Designing an antibody Fv against a ClpX-type ZB domain

The target is a ClpX-type ZB domain-containing protein from Victivallales.

Target sequence: MEKRICEACHTATEDTFLTVGERENVCLECATKMANEAKAENRELEITDENGDAWFLCTWCEELFPESELRKEADLGHLCDRCIAAIHSRGERLSLEY

Starting Fv, numbered sequentially along each chain: VH: EVQLVESGGGLVQPDGSLRLSCAVSGYTASRLTYMNWIRQAPGKGLEWVASVNLDGDTYYNPSVKGRITISRDDSKNTFYLQMNSLRAEDTAVYYCARTDYLGQVHAFDVWGQGTLVTVSS VL: DIQLTQSPSSLSASVGDRVTITCRASQSILLGRRNFLNWYQQKPGKAPKLLIYAASRLQSGVPSRFSGSGSGTDFTLTISSLQPEDFATYYCQQDYNYPLTFGQGTKVEIK

A model of the two together, with the target as the first chain:
């Protein structure tokens, strides 16, 4: 069990730590806020984990996920499994890419 | 720039029928563009009635299901609300409104001016 | 179905007052970090106008004295300094699930 100090909020947490742009050691909560701020400003922002794998926002719920946990929808972009299920339970259709 | 214009309202007898139209201009629709009908009885609040998207998928308030049909004319950029078996409680101003999930607003961001339907006894 | 209950049903306030309106959902309308709660302003004889979406996001062209807050089931619309043109009825609305629903409205009158 590993607690680390987030460079952005200075809180100790066991959560996933990410590199947000050039800023290392950012906790998931702060990285999510930064990602949503960048989206609102129409700015590109690269977010990666310790393995170098990319992370993206789910466009429906706006949480961050590694790319491997997301599906791409033809028009909406990245969606997480929970949001895919929620959209389907509303009776709405999605065009998911393979 | 985006405009929605309702028409087709008027006075109608109980158990009669009426078709409302919503003409849309000033935007490029996607399959994630939803057109909605919202109504407001005199002195009352807002009630969602029905929605349709470019793929023709439709969604209805249970309170109107079976009597009201929403549809789209692909060739005219126009959406319709067919209302049958009209009752006094259907008296309202009917608004059309847009939701654009591609823009990720998830709300009725553009509204028409409304058209009044009066069901008299 | 998701019921939205607004409080108060009406209020009277003076120009310059801070006005707060609440909306409570019968179940959570939060999915991930997004709250599916919107606020509209409606003046007599006019169509509603979107003010706030996703609980706290100000729609383009809406004055910054309007703000939204809250999460899950409890939401608040705040007008920081009431202006004469803010005399209207305000509605909350959810887009979490069908049927889409509105609160009953809150009428704001000038004292």
């Amino acid at each position: 069990m590993e607690k680390r100090i987030c460079e952005a909020c200075h809180t100790a947490t066991e959560d996933t730590f990410l590199t947000v742009g050039e800023r290392e050691n950012v906790c998931l909560e702060c990285a999510t806020k930064m990602a949503n701020e960048a989206k609102a400003e129409n700015r590109e922002l690269e977010i990666t984990d310790e393995n170098g794998d990319a992370w993206f926002l789910c466009t429906w719920c706006e949480e961050l996920f590694p790319e491997s946990e997301l599906r791409k929808e033809a028009d909406l972009g990245h969606l997480c499994d929970r949001c895919i299920a929620a959209i389907h339970s509303r009776g709405e259709r999605l065009s998911l890419e393979y | 720039e985006v405009q929605l214009v309702e028409s087709g309202g008027g006075l109608v007898q109980p158990d009669g029928s009426l078709r409302l139209s919503c003409a849309v201009s000033g935007y490029t629709a996607s399959r994630l563009t939803y057109m909605n009908w919202i109504r407001q009885a005199p002195g009352k609040g807002l009630e969602w009635v029905a929605s349709v998207n470019l793929d023709g998928d439709t969604y209805y308030n249970p309170s109107v299901k079976g009597r009201i049909t929403i549809s789209r004319d692909d060739s005219k950029n126009t959406f319709y609300l067919q209302m049958n078996s009209l009752r006094a409680e259907d008296t309202a101003v009917y608004y059309c409104a847009r939701t654009d999930y591609l823009g990720q607003v998830h709300a009725f961001d553009v509204w028409g001016q409304g058209t009044l339907v009066t069901v008299s006894s | 179905d998701i019921q939205l209950t607004q409080s108060p049903s009406s209020l009277s306030a003076s120009v310059g007052d801070r006005v707060t309106i609440t909306c409570r959902a019968s179940q959570s309308i939060l999915l991930g970090r997004r709250n599916f709660l919107n606020w509209y302003q409606q003046k007599p004889g006019k169509a509603p106008k979107l003010l706030i979406y996703a609980a706290s996001r100000l729609q383009s062209g809406v004055p910054s004295r309007f703000s939204g807050s809250g999460s899950g089931t409890d939401f608040t619309l705040t007008i920081s300094s009431l202006q004469p043109e803010d005399f209207a009825t305000y509605y909350c609305q959810q887009d979490y699930n069908y049927p889409l629903t509105f609160g009953q409205g809150t009428k704001v009158e000038i004292k």

All structures and outcomes here are computed predictions, not measurements.

The first variant combines VH L32R and VL Y98W. The leucine rests against target D75 and L76, the tyrosine against target R90 and E92. The complex is predicted to be tighter, and this becomes the working design. VH R32 keeps the packing, pairs with target E73 and hydrogen-bonds to the R93 backbone, while VL W98 bonds to the R90 backbone. Arginine plausibly suits this acidic patch, though neither mutation is tested alone.

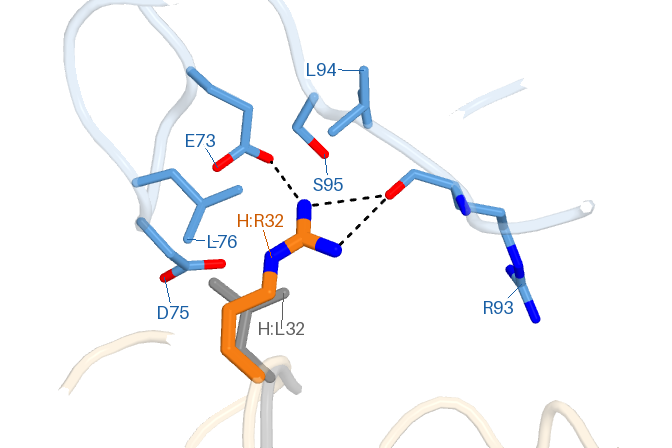
VH L32R near target E73, D75, L76 and R93, with the old side chain gray, the new one orange and target residues blue. Dashes in these pictures mark polar contacts in a single prediction; the text goes by what most predictions agree on, which may be fewer bonds.

Next come VH Y34W/D57T and VL R34A/Y96R. The old residues engage target E92, R93, E62 and the R90 backbone, respectively. These mutations render the binder far less potent in the prediction, with no reliable placement on the target. Removing two salt-bridge partners is a possible cause.

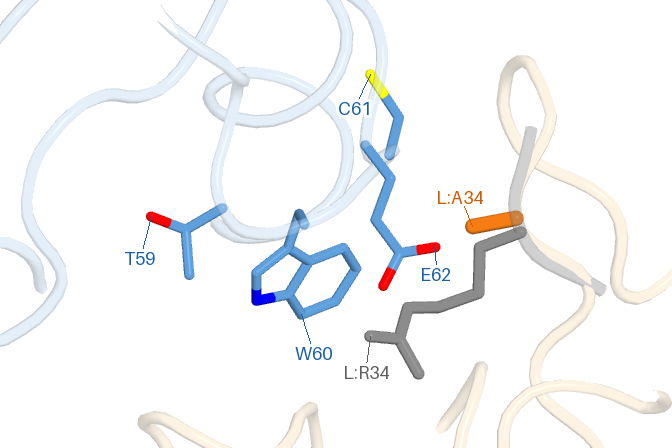
VL R34A near target W60, C61 and E62.

VH R32G/Y59Q replaces the new arginine and a tyrosine touching target G91 and E92. The complex is expected to form less readily. VH Q59 bonds to the target R90 backbone, but glycine holds no lasting contact, so the lost arginine is the likelier culprit.

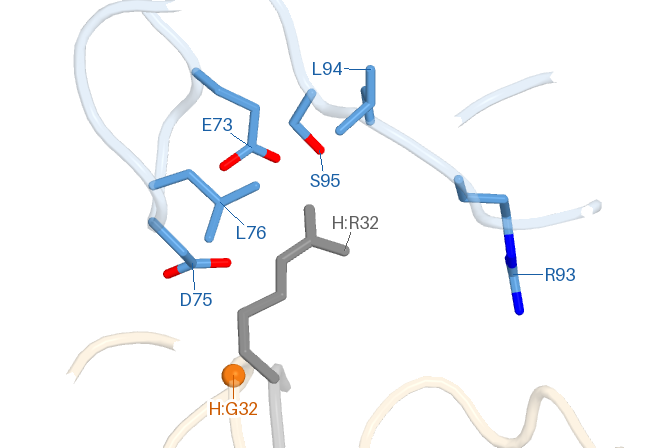
VH R32G near target E73, D75, L76 and R93.

VH Y34R/Y59Q with VL Y96L/W98Y alters four residues along target R90 to E92. This strengthens predicted binding, and all four mutations are carried forward. VH R34 turns a hydrogen bond with target E92 into a salt bridge, and VH N53 gains a bond to the same glutamate. VH Q59 and VL L96 both bond to the R90 backbone. Better charge pairing may explain the gain, while VL W98 is evidently dispensable here.

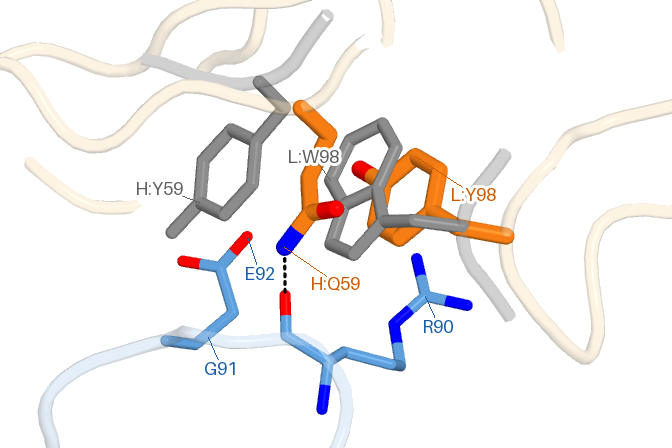
VH Y59Q and VL W98Y near target R90, G91 and E92.

VH Y101R with VL L31F changes a tyrosine that lies against target W60 and bonds to R90, and a leucine touching target R82 and C83. The modelled complex is much weaker. Phenylalanine extends to target W60, C61 and A86, but arginine touches L76 in place of both tyrosine partners. A positive charge probably fits poorly near target R90.

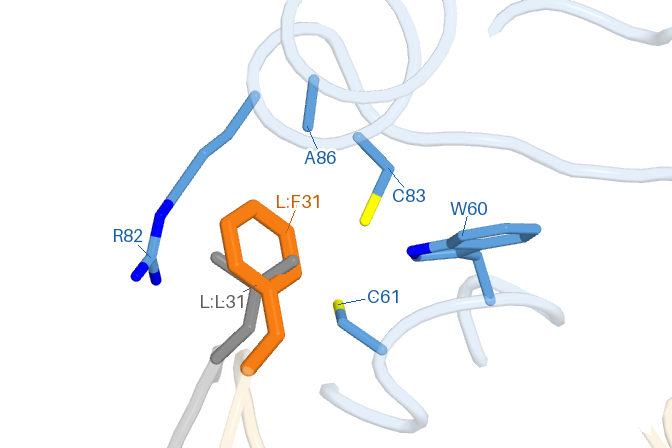
VL L31F near target W60, C61, R82, C83 and A86.

Now take VH D57S/Q104D/H106N with VL G32I. The VH residues contact target R93, T59 and W60, respectively, and the glycine grazes target C61, E63 and R82. Predicted potency falls sharply, and no dependable complex emerges. Lost contacts or crowding at the glycine could be responsible.

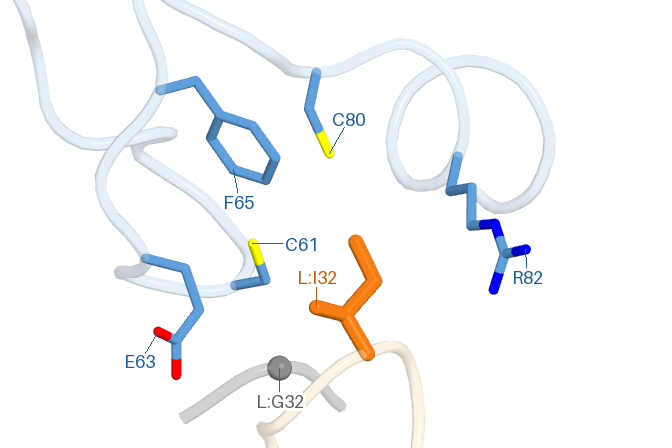
VL G32I near target C61, E63 and R82.

VH N53K/Y101H with VL Y98T changes residues that contact target E92, W60 and R90. The complex is predicted to form less readily. Histidine still lies against W60, but the bonds from VH 101 to R90 and VH 53 to E92 disappear. A new bond from VL T98 to the R90 backbone apparently cannot compensate.

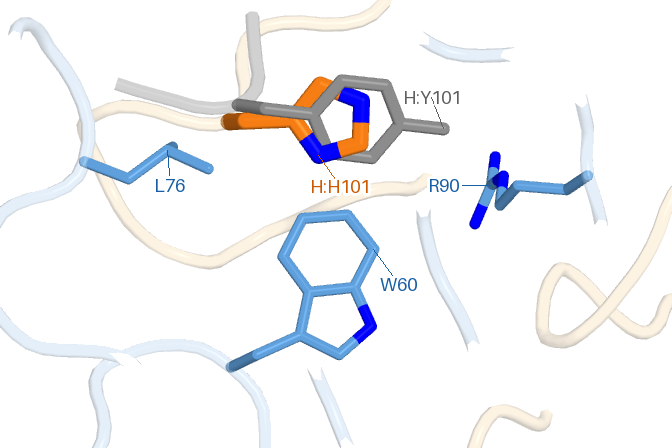
VH Y101H near target W60, L76 and R90.

VL L31F/D95G replaces the leucine beside target R82 and C83 and an aspartate paired with target R90. This greatly weakens computed binding. Phenylalanine again spreads across more surface, but glycine loses R90, and the unchanged VH Y101 loses both its partners. A broader contact at one position may come at its neighbors' expense.

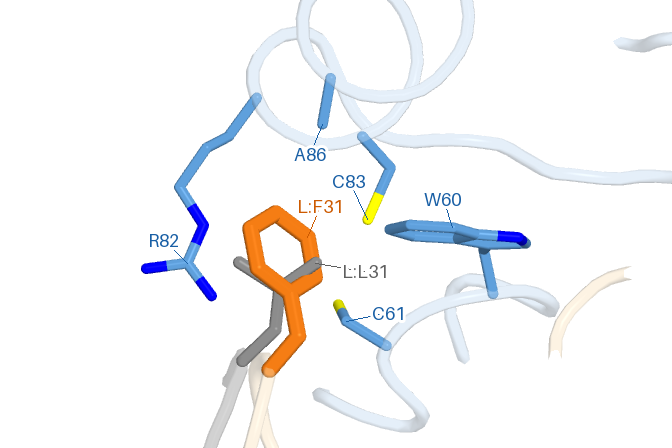
VL L31F near target W60, C61, R82, C83 and A86.

Consider VH N53D/Y101N/L102Y with VL R33Y. The VH residues touch target E92, W60, R90 and D75, while the arginine pairs with target E29 and contacts T32 and C61 to E63. The predicted complex is far weaker. The new tyrosines keep some contacts, but VL Y33 loses the glutamates, VH D53 leaves E92, and VH N101 only brushes L76. Losing the ring against W60 and adding an acid near E92 may both hurt.

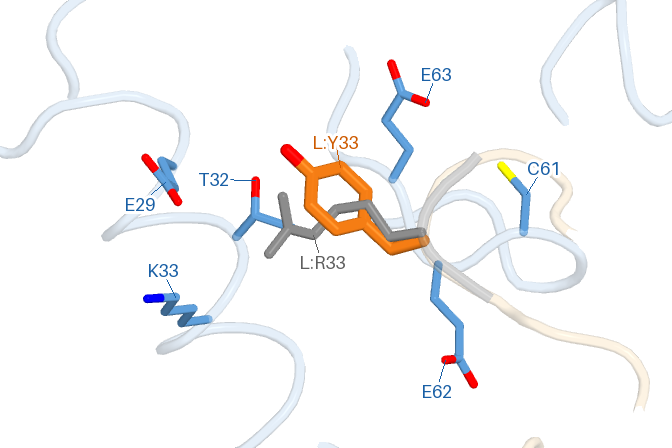
VL R33Y near target E29, T32, C61, E62 and E63.

VH R32I/Q59T with VL G32L replaces an arginine now paired with target E73, D75 and E92, a glutamine bonded to the R90 backbone, and the glycine near C61. The binder is predicted to be much less potent, and its position is uncertain. Isoleucine cannot form the arginine's salt bridges, and leucine may crowd the glycine's site.

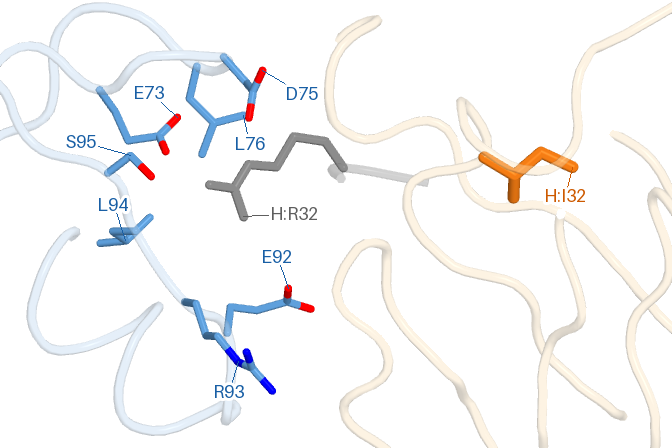
VH R32I near target E73, D75 and E92, overlaid on the working design's pose.

VH R31M/Y101N with VL L31V/R34F changes residues touching target S95, W60 and R90, R82 and C83, and C61 and E62, respectively. The complex is expected to form far less readily, and no trustworthy arrangement is found. With so many contacts at stake, the cause cannot be assigned.

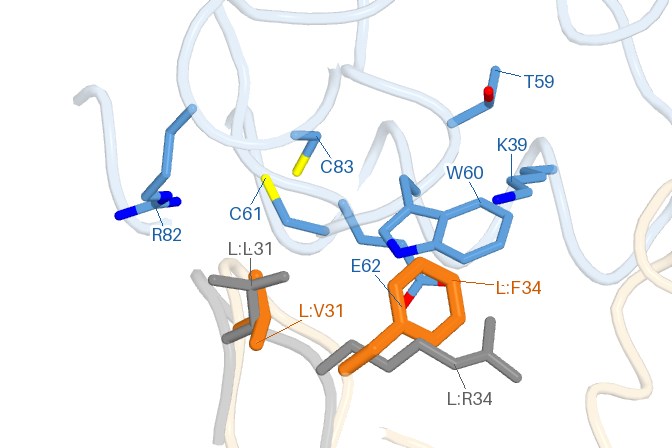
VL L31V/R34F near target C61, E62, R82 and C83, overlaid on the working design's pose.

VH R31S/R34Y/Y101F/H106S replaces two arginines that contact target S95 and E92, and two rings against target W60. Predicted binding weakens greatly. VH S31 bonds to D75, VH Y34 keeps only a hydrogen bond to E92, and VH S106 loses W60. VH F101 retains W60 but lacks the hydroxyl for R90. Several modest losses probably add up.

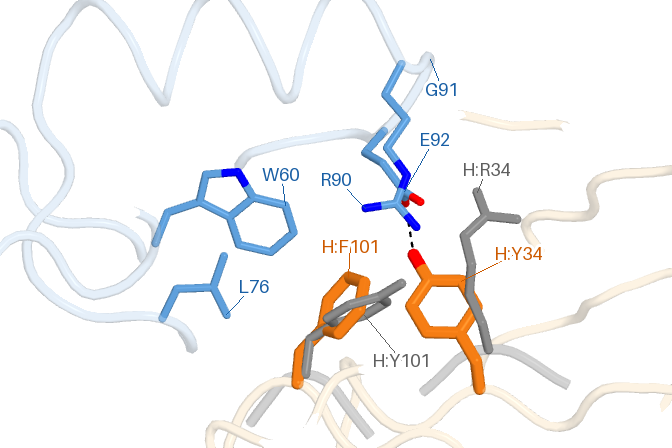
VH Y101F/R34Y near target W60, R90 and E92.

VH H106F with VL G32E/D95I changes the histidine against target W60, the glycine near E63 and the aspartate paired with R90. The computed complex is much weaker and has no well-defined geometry. The new glutamate might repel target E63, and isoleucine offers R90 no charge.

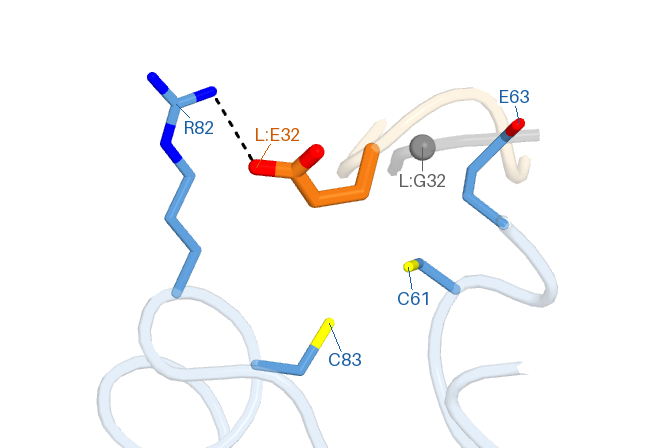
VL G32E near target C61, E63 and R82.

VH D55Y with VL R33K/R57K replaces an aspartate that skims target R93 and two arginines paired with target E29 and E62. The binder is predicted to be more potent, and this becomes the working design. VH Y55 lies against R93, VL K57 keeps E62, and VL K33 keeps its backbone bond to C61. The new packing may drive the gain, which comes despite losing the salt bridges from VL 33 to E29 and VL D95 to R90.

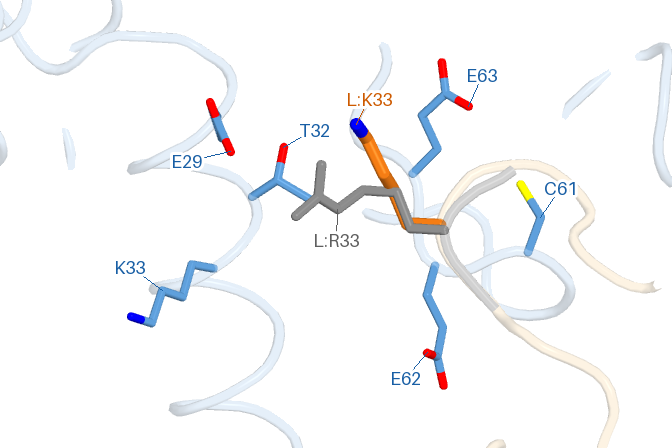
VL R33K near target E29, T32, C61, E62 and E63.

VH L102D with VL G32E/D95N changes a leucine against target D75, the glycine near E63 and an aspartate whose backbone bonds to R90. The complex is predicted to form far less readily, with no credible binding mode. Both new acids would sit near target acids, so repulsion is a reasonable inference.

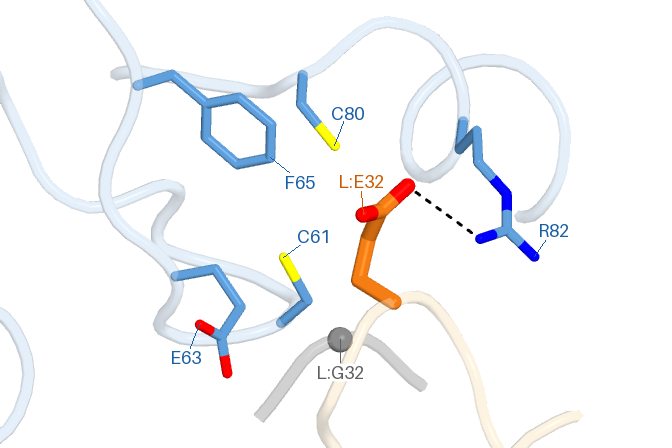
VL G32E near target C61, E63 and R82.

VH R31L with VL L31W replaces an arginine now paired with target D75 and the leucine on target R82 and C83. This greatly weakens modelled binding. Tryptophan adds contacts with target C61 and A86, but the Fv shifts, VH L31 loses touch, and VH R32 loses its salt bridges to E73 and D75. Either the added bulk or the missing charge could cause the shift.

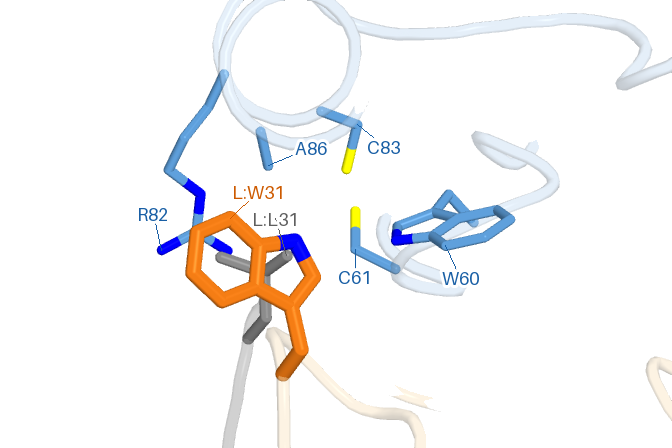
VL L31W near target C61, R82, C83 and A86.

The best design overall carries VH L32R/Y34R/D55Y/Y59Q and VL R33K/R57K/Y96L. It is predicted to bind far better than the starting Fv, with a confidently modelled interface.

Final sequences: VH: EVQLVESGGGLVQPDGSLRLSCAVSGYTASRRTRMNWIRQAPGKGLEWVASVNLYGDTQYNPSVKGRITISRDDSKNTFYLQMNSLRAEDTAVYYCARTDYLGQVHAFDVWGQGTLVTVSS VL: DIQLTQSPSSLSASVGDRVTITCRASQSILLGKRNFLNWYQQKPGKAPKLLIYAASKLQSGVPSRFSGSGSGTDFTLTISSLQPEDFATYYCQQDLNYPLTFGQGTKVEIK

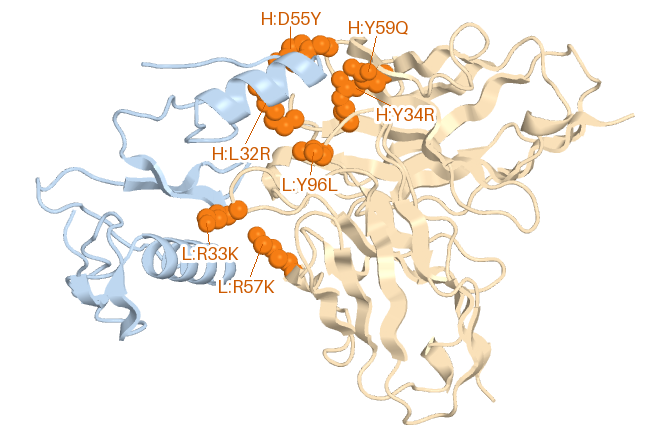
The final complex, with the target pale blue, the binder pale orange and side chains that differ from the start as orange spheres.

The predictions favor positive side chains facing this target's acids: arginines at VH 31, 32 and 34 for E73, D75 and E92, and VL R34 and K57 for E62. Target W60 is covered by rings at VH Y101, VH H106 and VL F36, and the tyrosine also bonds to R90. Target R90 takes further hydrogen bonds from VH Q59 and the backbones of VL 95 and 96, while target R93 suits an aspartate at VH 57 and a tyrosine at VH 55.

The predictions also favor keeping leucine at VL 31, glycine at VL 32, aspartate at VL 95 and tyrosine at VH 101, since every variant replacing one of them fares worse. They argue against placing acids near the target's acids and against adding bulk at VL 31 or 32. Because mutations always come in groups, each of these preferences remains an inference.